# Shaping a minibinder for dCMP deaminase

Our target was dCMP deaminase from the moth subfamily Plusiinae, an enzyme that converts dCMP to dUMP.

Target sequence: MDITQKTANMSLSSNSTGGYHGRQPEIDWEEYFMGLALLSAKRSKDNRLQVGACIVNDEKRIISLGYNGMPYGRDDLFPWNDRTKTFVCHAEMNAIMNNKGVNMKGCTMYVTMHPCVECAKIIVHSGITKIVYLSDSRAHKDKYQDGKRLLTKLQTEGYITLSQYKPTCESIVINFN

The site lay mostly on helices, with some neighboring loops. It ran from the target's P71, Y72, F78 and F87, flanked by R74 and R83, across M93, M97 and I122, to E118, K121 and H125.

We began with a 76-residue minibinder that laid two helices over this surface.

Starting sequence: GIGLNFDSEKYEKLDEMFEDLQERWREIEEFLDKNGKDFTEENEDELEELMERFWKEMRAFLDQYDEYLEEEEESN

Co-folded model of the target and the binder:
Amino acid sequence: MDITQKTANMSLSSNSTGGYHGRQPEIDWEEYFMGLALLSAKRSKDNRLQVGACIVNDEKRIISLGYNGMPYGRDDLFPWNDRTKTFVCHAEMNAIMNNKGVNMKGCTMYVTMHPCVECAKIIVHSGITKIVYLSDSRAHKDKYQDGKRLLTKLQTEGYITLSQYKPTCESIVINFN
Amino acid sequence: GIGLNFDSEKYEKLDEMFEDLQERWREIEEFLDKNGKDFTEENEDELEELMERFWKEMRAFLDQYDEYLEEEEESN
């Protein structure tokens, strides 16, 4: 029994340690990147809303992560009060602006909340052409309605793709053991 | 073409304004690197000024973006 398993693992090429395709099922790429955006949102100190963003290039490399918080990730340097909360930027803004010198042309943004119109303009101008959002629970607010109208129009015109990520599972559980 | 004209004069203006926004963001980063260890009212005042400058220029960029989109609609 042990010898058979050990022999199969040791006697075969690197393909034999998980077969031709390796271990399955792995999480798919969209679940992985949205999961990273959700994890990034956990960094946010905002009590009302935690938003995360993950920017990925066409080779599936992570270019940037962001969450709604102080510029440059400096949330832990400030008290969290009414004044300093006015310095908080959206996850999309932080992900784009904190990524100095990196070409975002043709990248995909995974974001946990549909962008508002201000972020939508910045996303598009940075060269990002695919936006995948998880939630649009704020769609009743004017800036989010305007953001959806703009991005939908640009999608119709062929400039971008906009899609809502539809999770197949309720959660991803990560244990540290 | 297909809508957004990347060679238009207004698009070139948007590029210049976006580069200026990136520079304003760098100024905020430099301030935070130098002065973010001790949180004082003076540091909050200066950060507020830097953020207001950034947002003033951001609003100008966003307004110019709307003009660009309107121009592209008229051309198509």
């Amino acid at each position: 029994m042990d010898i058979t398993q050990k022999t199969a693992n040791m006697s075969l090429s690197s393909n034999s340690t998980g077969g031709y395709h390796g271990r399955q099922p792995e999480i798919d790429w969209e679940e992985y990147f949205m999961g990273l955006a959700l994890l990034s949102a956990k960094r946010s100190k905002d009590n009302r809303l935690q938003v995360g963003a993950c920017i990925v290039n066409d080779e599936k490399r992570i270019i940037s992560l962001g969450y709604n918080g102080m510029p440059y990730g400096r949330d832990d340097l400030f008290p969290w009060n009414d004044r300093t909360k006015t310095f908080v930027c959206h996850a999309e803004m932080n992900a784009i602006m904190n990524n100095k010198g990196v070409n975002m042309k043709g990248c995909t943004m995974y974001v946990t909340m549909h962008p508002c119109v201000e972020c939508a303009k910045i996303i598009v101008h940075s060269g990002i052409t695919k936006i995948v959002y998880l939630s649009d629970s704020r769609a009743h607010k004017d800036k989010y309605q305007d953001g959806k109208r703009l991005l939908t129009k640009l999608q119709t015109e062929g400039y971008i793709t906009l899609s809502q990520y539809k999770p197949t599972c309720e959660s991803i559980v990560i244990n540290f053991n | 073409g297909i809508g957004l004209n990347f060679d238009s004069e207004k698009y070139e203006k948007l590029d210049e304004m976006f580069e200026d926004l990136q520079e304003r963001w760098r100024e905020i980063e430099e301030f935070l690197d130098k002065n973010g260890k001790d949180f004082t009212e003076e540091n909050e005042d200066e950060l507020e000024e830097l953020m207001e400058r950034f947002w003033k220029e951001m609003r100008a960029f966003l307004d110019q973006y709307d003009e660009y989109l309107e121009e592209e609609e008229e051309s198509n």

All the structures and binding effects here were computed, and none was measured. A script chose substitutions in the binder, and each design was built on and compared with the best so far, the incumbent.

## 1. L62S

Against the target, the L62S variant was predicted to perform better than the starting design. In helix 2, leucine had rested against the target's E118 and K121. Serine hydrogen-bonded to both, and its backbone also bonded to K121. A small polar side chain probably suited this charged spot better than a greasy one. This design became the incumbent.

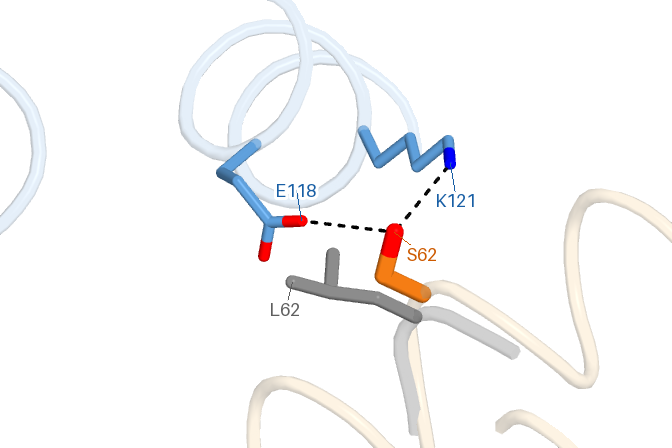
L62S beside the target's E118 and K121, with the old side chain gray, the new one orange and target residues blue. Here and below, any dashes link polar atoms that lie close in one sampled model; the text counts only contacts that most of the models share.

## 2. I28V and E44F

The binder with I28V and E44F was predicted to match the incumbent. Valine in helix 1 kept isoleucine's contact with the target's P71. In helix 2, phenylalanine gave up glutamate's salt bridge to the target's R83 and lay against F78, R83 and T84. The binder's E41 picked up a bridge to R83, perhaps compensating. Neither substitution was kept.

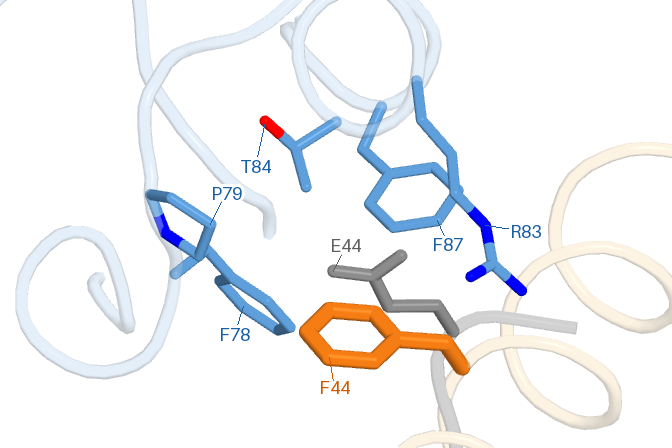
E44F with the target's F78, R83, T84 and F87.

## 3. Q22R

Relative to the incumbent, Q22R did not alter the modelled association with the target. This helix 1 glutamine had leaned on the target's M97, whereas arginine reached the backbone of I96 and N99. Trading that packing for hydrogen bonds apparently came out even, and glutamine stayed.

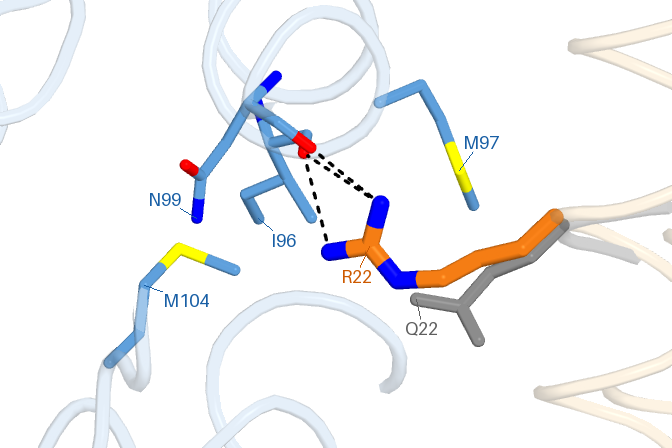
Q22R near the target's I96, M97 and N99.

## 4. L32M

The L32M variant was expected to perform on par with the incumbent. In helix 1, leucine had nestled against the target's Y72, R74 and F78, with a backbone hydrogen bond to R74. Methionine lost that bond and exchanged Y72 for P71. Either hydrophobic side chain seemed to fill the space adequately, so we kept leucine.

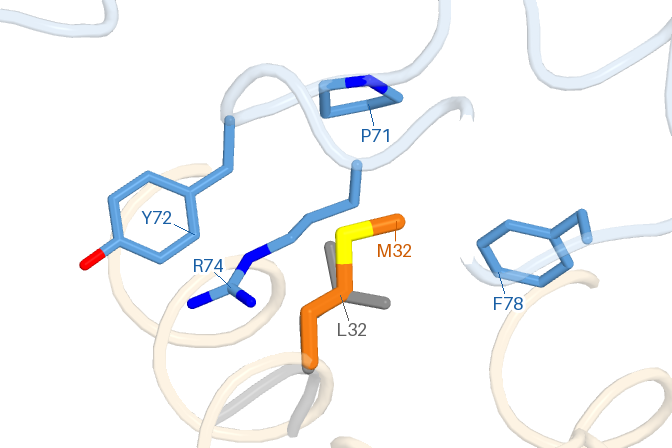
L32M among the target's P71, Y72, R74 and F78.

## 5. D45S

With D45S, the binder again matched the incumbent in the prediction. The helix 2 aspartate's salt bridge to the target's R83 became a hydrogen bond from serine. With the binder's E44 and E48 also nearby, this particular charge may have been redundant. The incumbent stood.

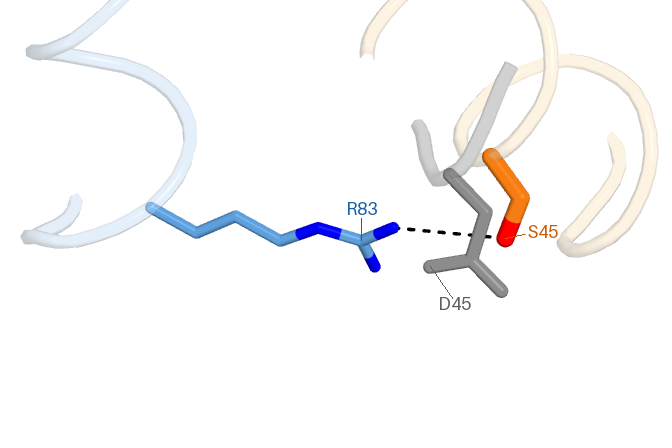
D45S beside the target's R83.

## 6. I2L and L14F

Together, I2L and L14F weakened the predicted association and were dropped. In the binder's opening loop, residue 2 moved from the target's G158 and Y159 to T129. In helix 1, phenylalanine touched the target's H125, as leucine had. The binder's W25 and W55 also lost contact with M93 and C89, respectively. That suggested a shifted fit, but we could not assign it to either substitution.

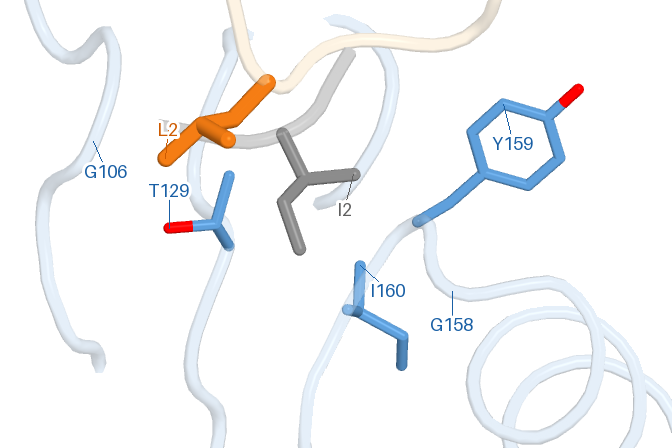
I2L near the target's T129, G158 and Y159.

## 7. E41Q and F61Y

Against the target, the E41Q and F61Y variant was computed to perform on par with the incumbent. Both sat in helix 2, where residue 41 only grazed the target's R83 in either form. Phenylalanine 61 had contacted the target's K121, I122 and H125. Tyrosine hydrogen-bonded to H125 and the K121 backbone but kept only the H125 packing, possibly an even trade. We kept neither.

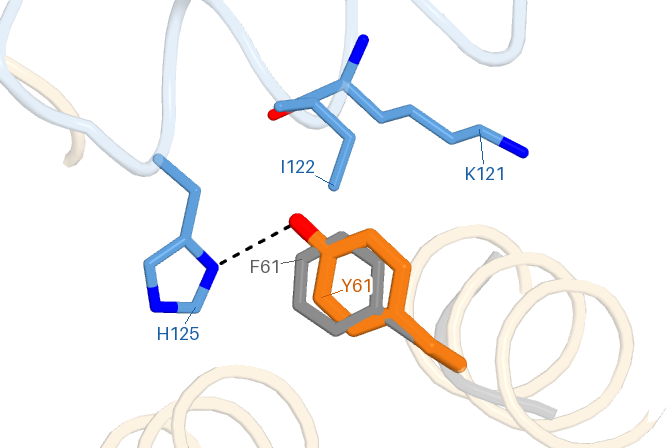
F61Y with the target's K121, I122 and H125.

## 8. W55Y

The binder with W55Y was predicted to match the incumbent. Tryptophan in helix 2 had rested on the target's C89, while tyrosine hydrogen-bonded to the backbone of V88. The binder's M58 also slipped off E118 and I122. The new bond may have offset the lost packing, and tryptophan remained.

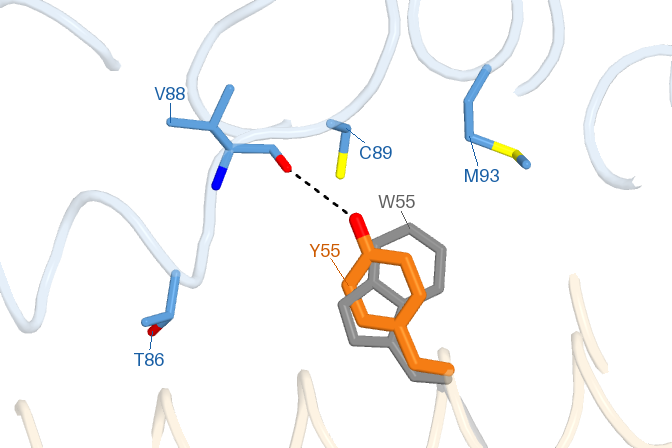
W55Y near the target's V88 and C89.

## 9. Q22P

Relative to the incumbent, Q22P weakened the modelled association. Where glutamine had packed against the target's M97, proline merely brushed M97 and K100. Arginine had given up that packing without penalty, so the likelier cause was the backbone: proline lacks the amide hydrogen that the middle of a helix needs. It was discarded.

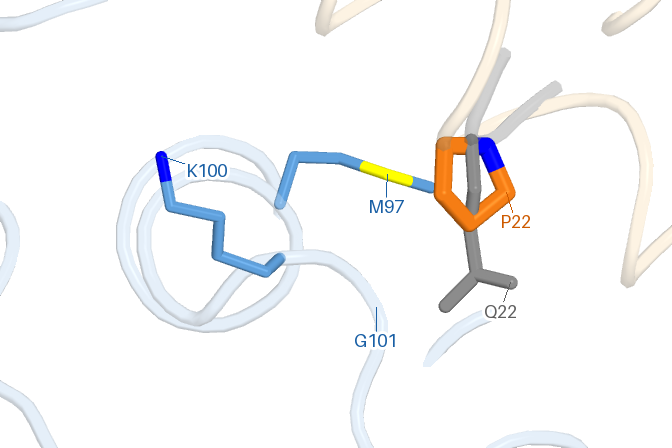
Q22P near the target's M97 and K100.

## 10. E44D and M58K

The variant carrying E44D and M58K, both in helix 2, was predicted to perform far worse than the incumbent and was set aside. Aspartate kept the salt bridge to the target's R83 but lost F78. Methionine had lain against the target's E118 and I122; lysine left I122, touched M93 and formed a salt bridge with E118. Placing a charge among hydrophobic residues plausibly cost more than the bridge repaid, though neither substitution was tested alone.

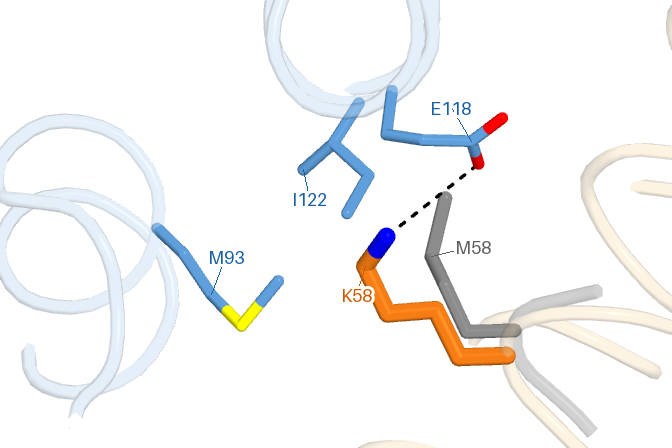
M58K among the target's M93, E118 and I122.

## 11. Y65S

The binder with Y65S was expected to underperform the incumbent. Both side chains at this helix 2 position touched the target's K121, so the contacts alone did not explain the drop. A broad ring may simply cover the lysine's long hydrocarbon stem better than serine can. Tyrosine stayed.

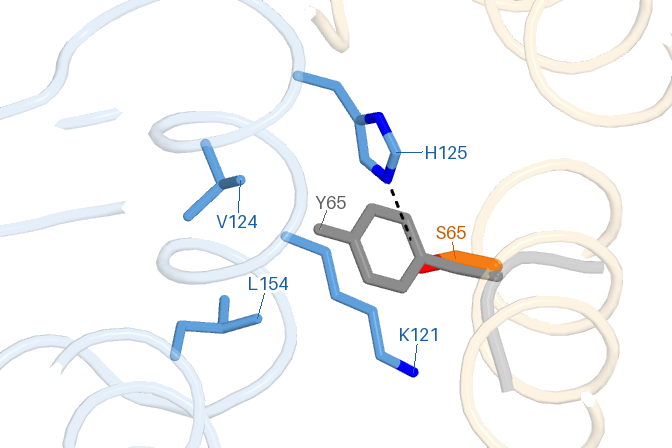
Y65S near the target's K121, V124 and H125.

## 12. D15E and E41V

D15E and E41V together did not alter the predicted association. In helix 1, aspartate's hydrogen bond to the target's H125 gave way to simple packing by glutamate. Valine 41, like the glutamate before it, only skimmed the target's R83. The hydrogen bond looked dispensable, though the binder's I2 gained contacts with K153 and E157 that might have masked its loss. The incumbent was unchanged.

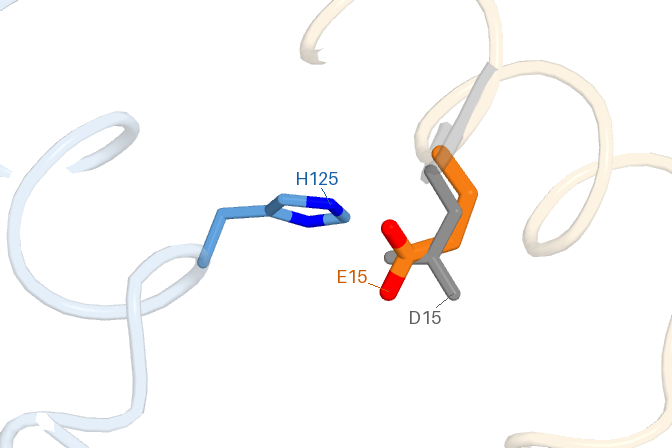
D15E beside the target's H125.

## 13. D15K and L32M

Against the target, the D15K and L32M variant was modelled as on par with the incumbent. Lysine lost the hydrogen bond to the target's H125 and scarcely reached it. Methionine contacted the target's P71, Y72, R74 and F78. Since L32M alone had been neutral, position 15 appeared to tolerate even a reversed charge. Neither substitution went forward.

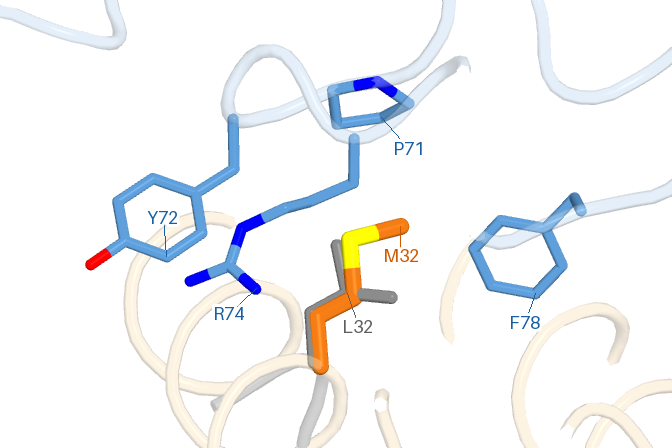
L32M with the target's P71, Y72, R74 and F78.

## 14. E29N

The binder with E29N was computed to match the incumbent. Asparagine in helix 1 kept glutamate's contact with the target's Y72 and added a hydrogen bond to R74. Meanwhile, the binder's D33 lost its hold on Y72, so gain and loss may have cancelled. We retained glutamate.

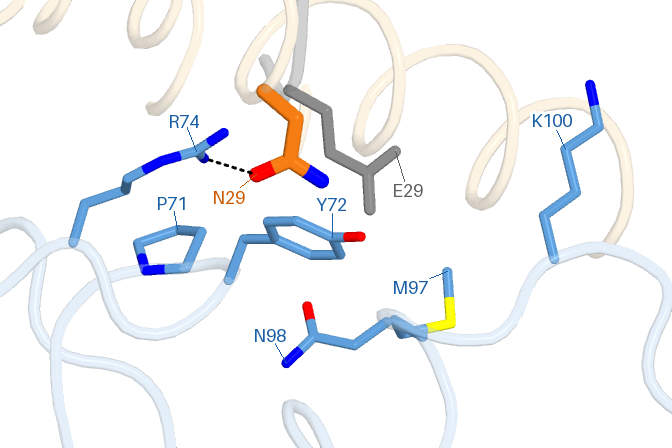
E29N near the target's Y72 and R74.

## 15. S62T and E72L

Relative to the incumbent, S62T with E72L left the predicted association unchanged. Threonine kept the backbone bond to the target's K121 and packed against it, but lost serine's side-chain bonds to E118 and K121. Small size and polarity may therefore have mattered more than those exact bonds. Farther along helix 2, residue 72 went from no stable contact to a glancing one with the target's Y159. Neither was adopted.

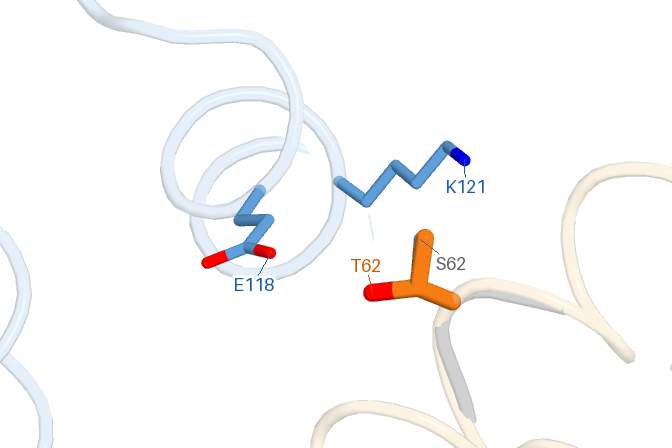
S62T beside the target's E118 and K121.

## 16. E44I and M58L

The E44I and M58L variant was predicted to perform better than the incumbent, and it took over. Isoleucine gave up the target's F78 and the salt bridge to R83, settling against R83 and F87, while the binder's E41 formed a bridge to R83. Leucine kept the target's I122 and swapped charged E118 for M93. Both plausibly improved the hydrophobic fit, but neither could be credited alone, and hydrophobic E44F had brought no gain when paired with I28V.

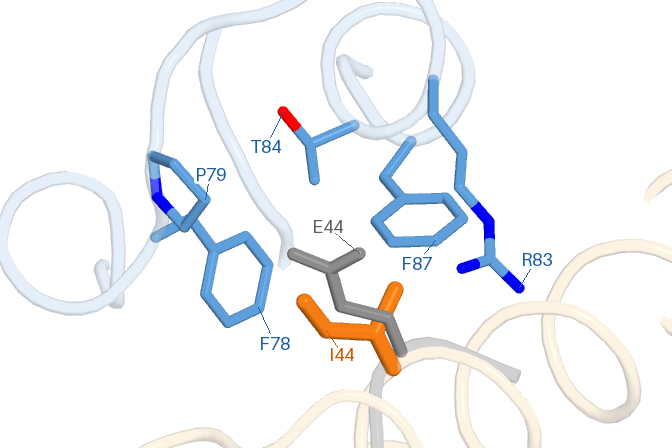
E44I with the target's F78, R83 and F87.

## 17. W25M

The binder with W25M was expected to match the new incumbent. In helix 1, tryptophan had spanned the target's P71, C89, N94 and M97, hydrogen-bonding to N98 and the M97 backbone. Methionine kept only P71 and M97, adding packing and a backbone bond to Y72. Perhaps the retained hydrophobic contacts were the ones that counted. Tryptophan stayed.

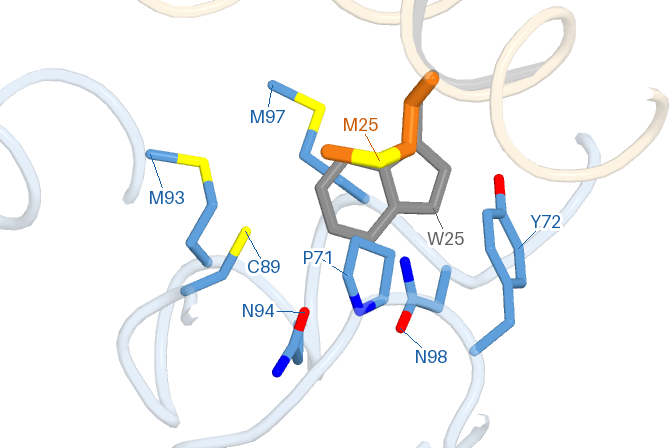
W25M among the target's P71, Y72, C89, N94, M97 and N98.

## 18. D33P and L69I

Together, D33P and L69I weakened the modelled association and were not kept. In helix 1, aspartate had hydrogen-bonded to the target's Y72 and formed a salt bridge with R74; proline lost both and touched L77 instead. In helix 2, isoleucine kept the target's L150 and added K153. The binder's F18 and F54 also lost M97. Proline was the likelier culprit, given the lost bridge and possible helix distortion, but it was not tested alone.

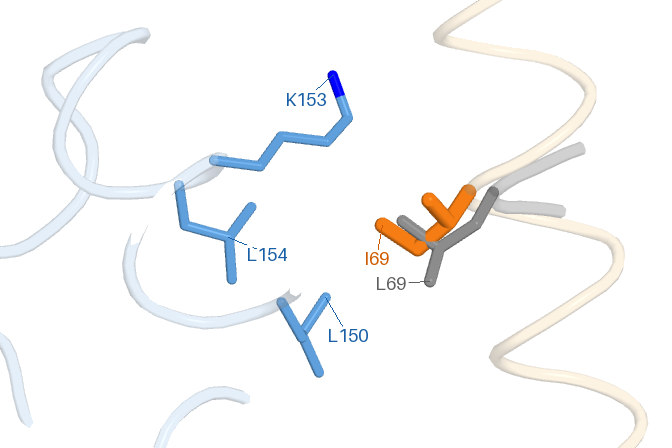
L69I near the target's L150, K153 and L154.

## The final design

The best was design 16, carrying L62S, E44I and M58L. It was predicted to outbind the starting design, with a confidently modelled interface.

Final sequence: GIGLNFDSEKYEKLDEMFEDLQERWREIEEFLDKNGKDFTEENIDELEELMERFWKELRAFSDQYDEYLEEEEESN

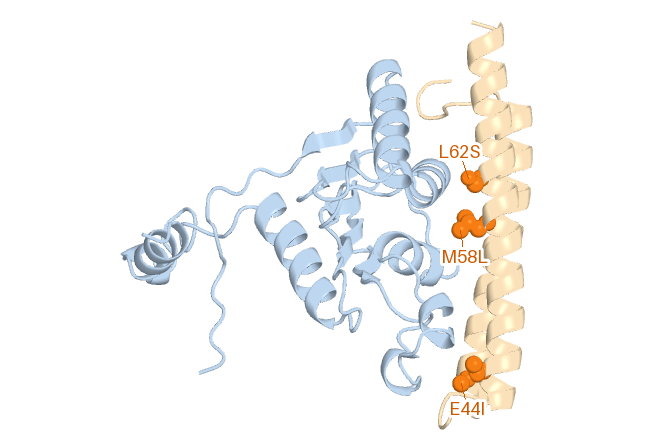
The final complex, with the target pale blue, the binder pale orange and the side chains that differ from the start as orange spheres.

## What this target wants

The predictions favored a hydrophobic center. The binder's F18, F54, L58 and F61 covered the target's M93, M97, I122 and H125. Its W25, I28, L32, F39, I44, L47 and M51 covered the patch around P71, F78 and F87. Several of these positions went untested, so their roles rested on modelled contacts alone. Isoleucine 44 and leucine 58 were favored as a pair, while methionine also served at 25 or 32, as did tyrosine at 55.

Near the target's E118 and K121, the predictions favored a small polar residue at binder position 62 and tyrosine over serine at 65. Acidic binder residues faced the target's R74, R83 and K121, although positions 41 and 45 tolerated losing their charge.

The predictions argued against proline in helix 1, most clearly at 22, against the I2L and L14F pair, and most strongly against lysine at 58 combined with aspartate at 44. New hydrogen bonds often brought no predicted gain, and the favored designs matched each side chain's size and polarity to the surface beneath it.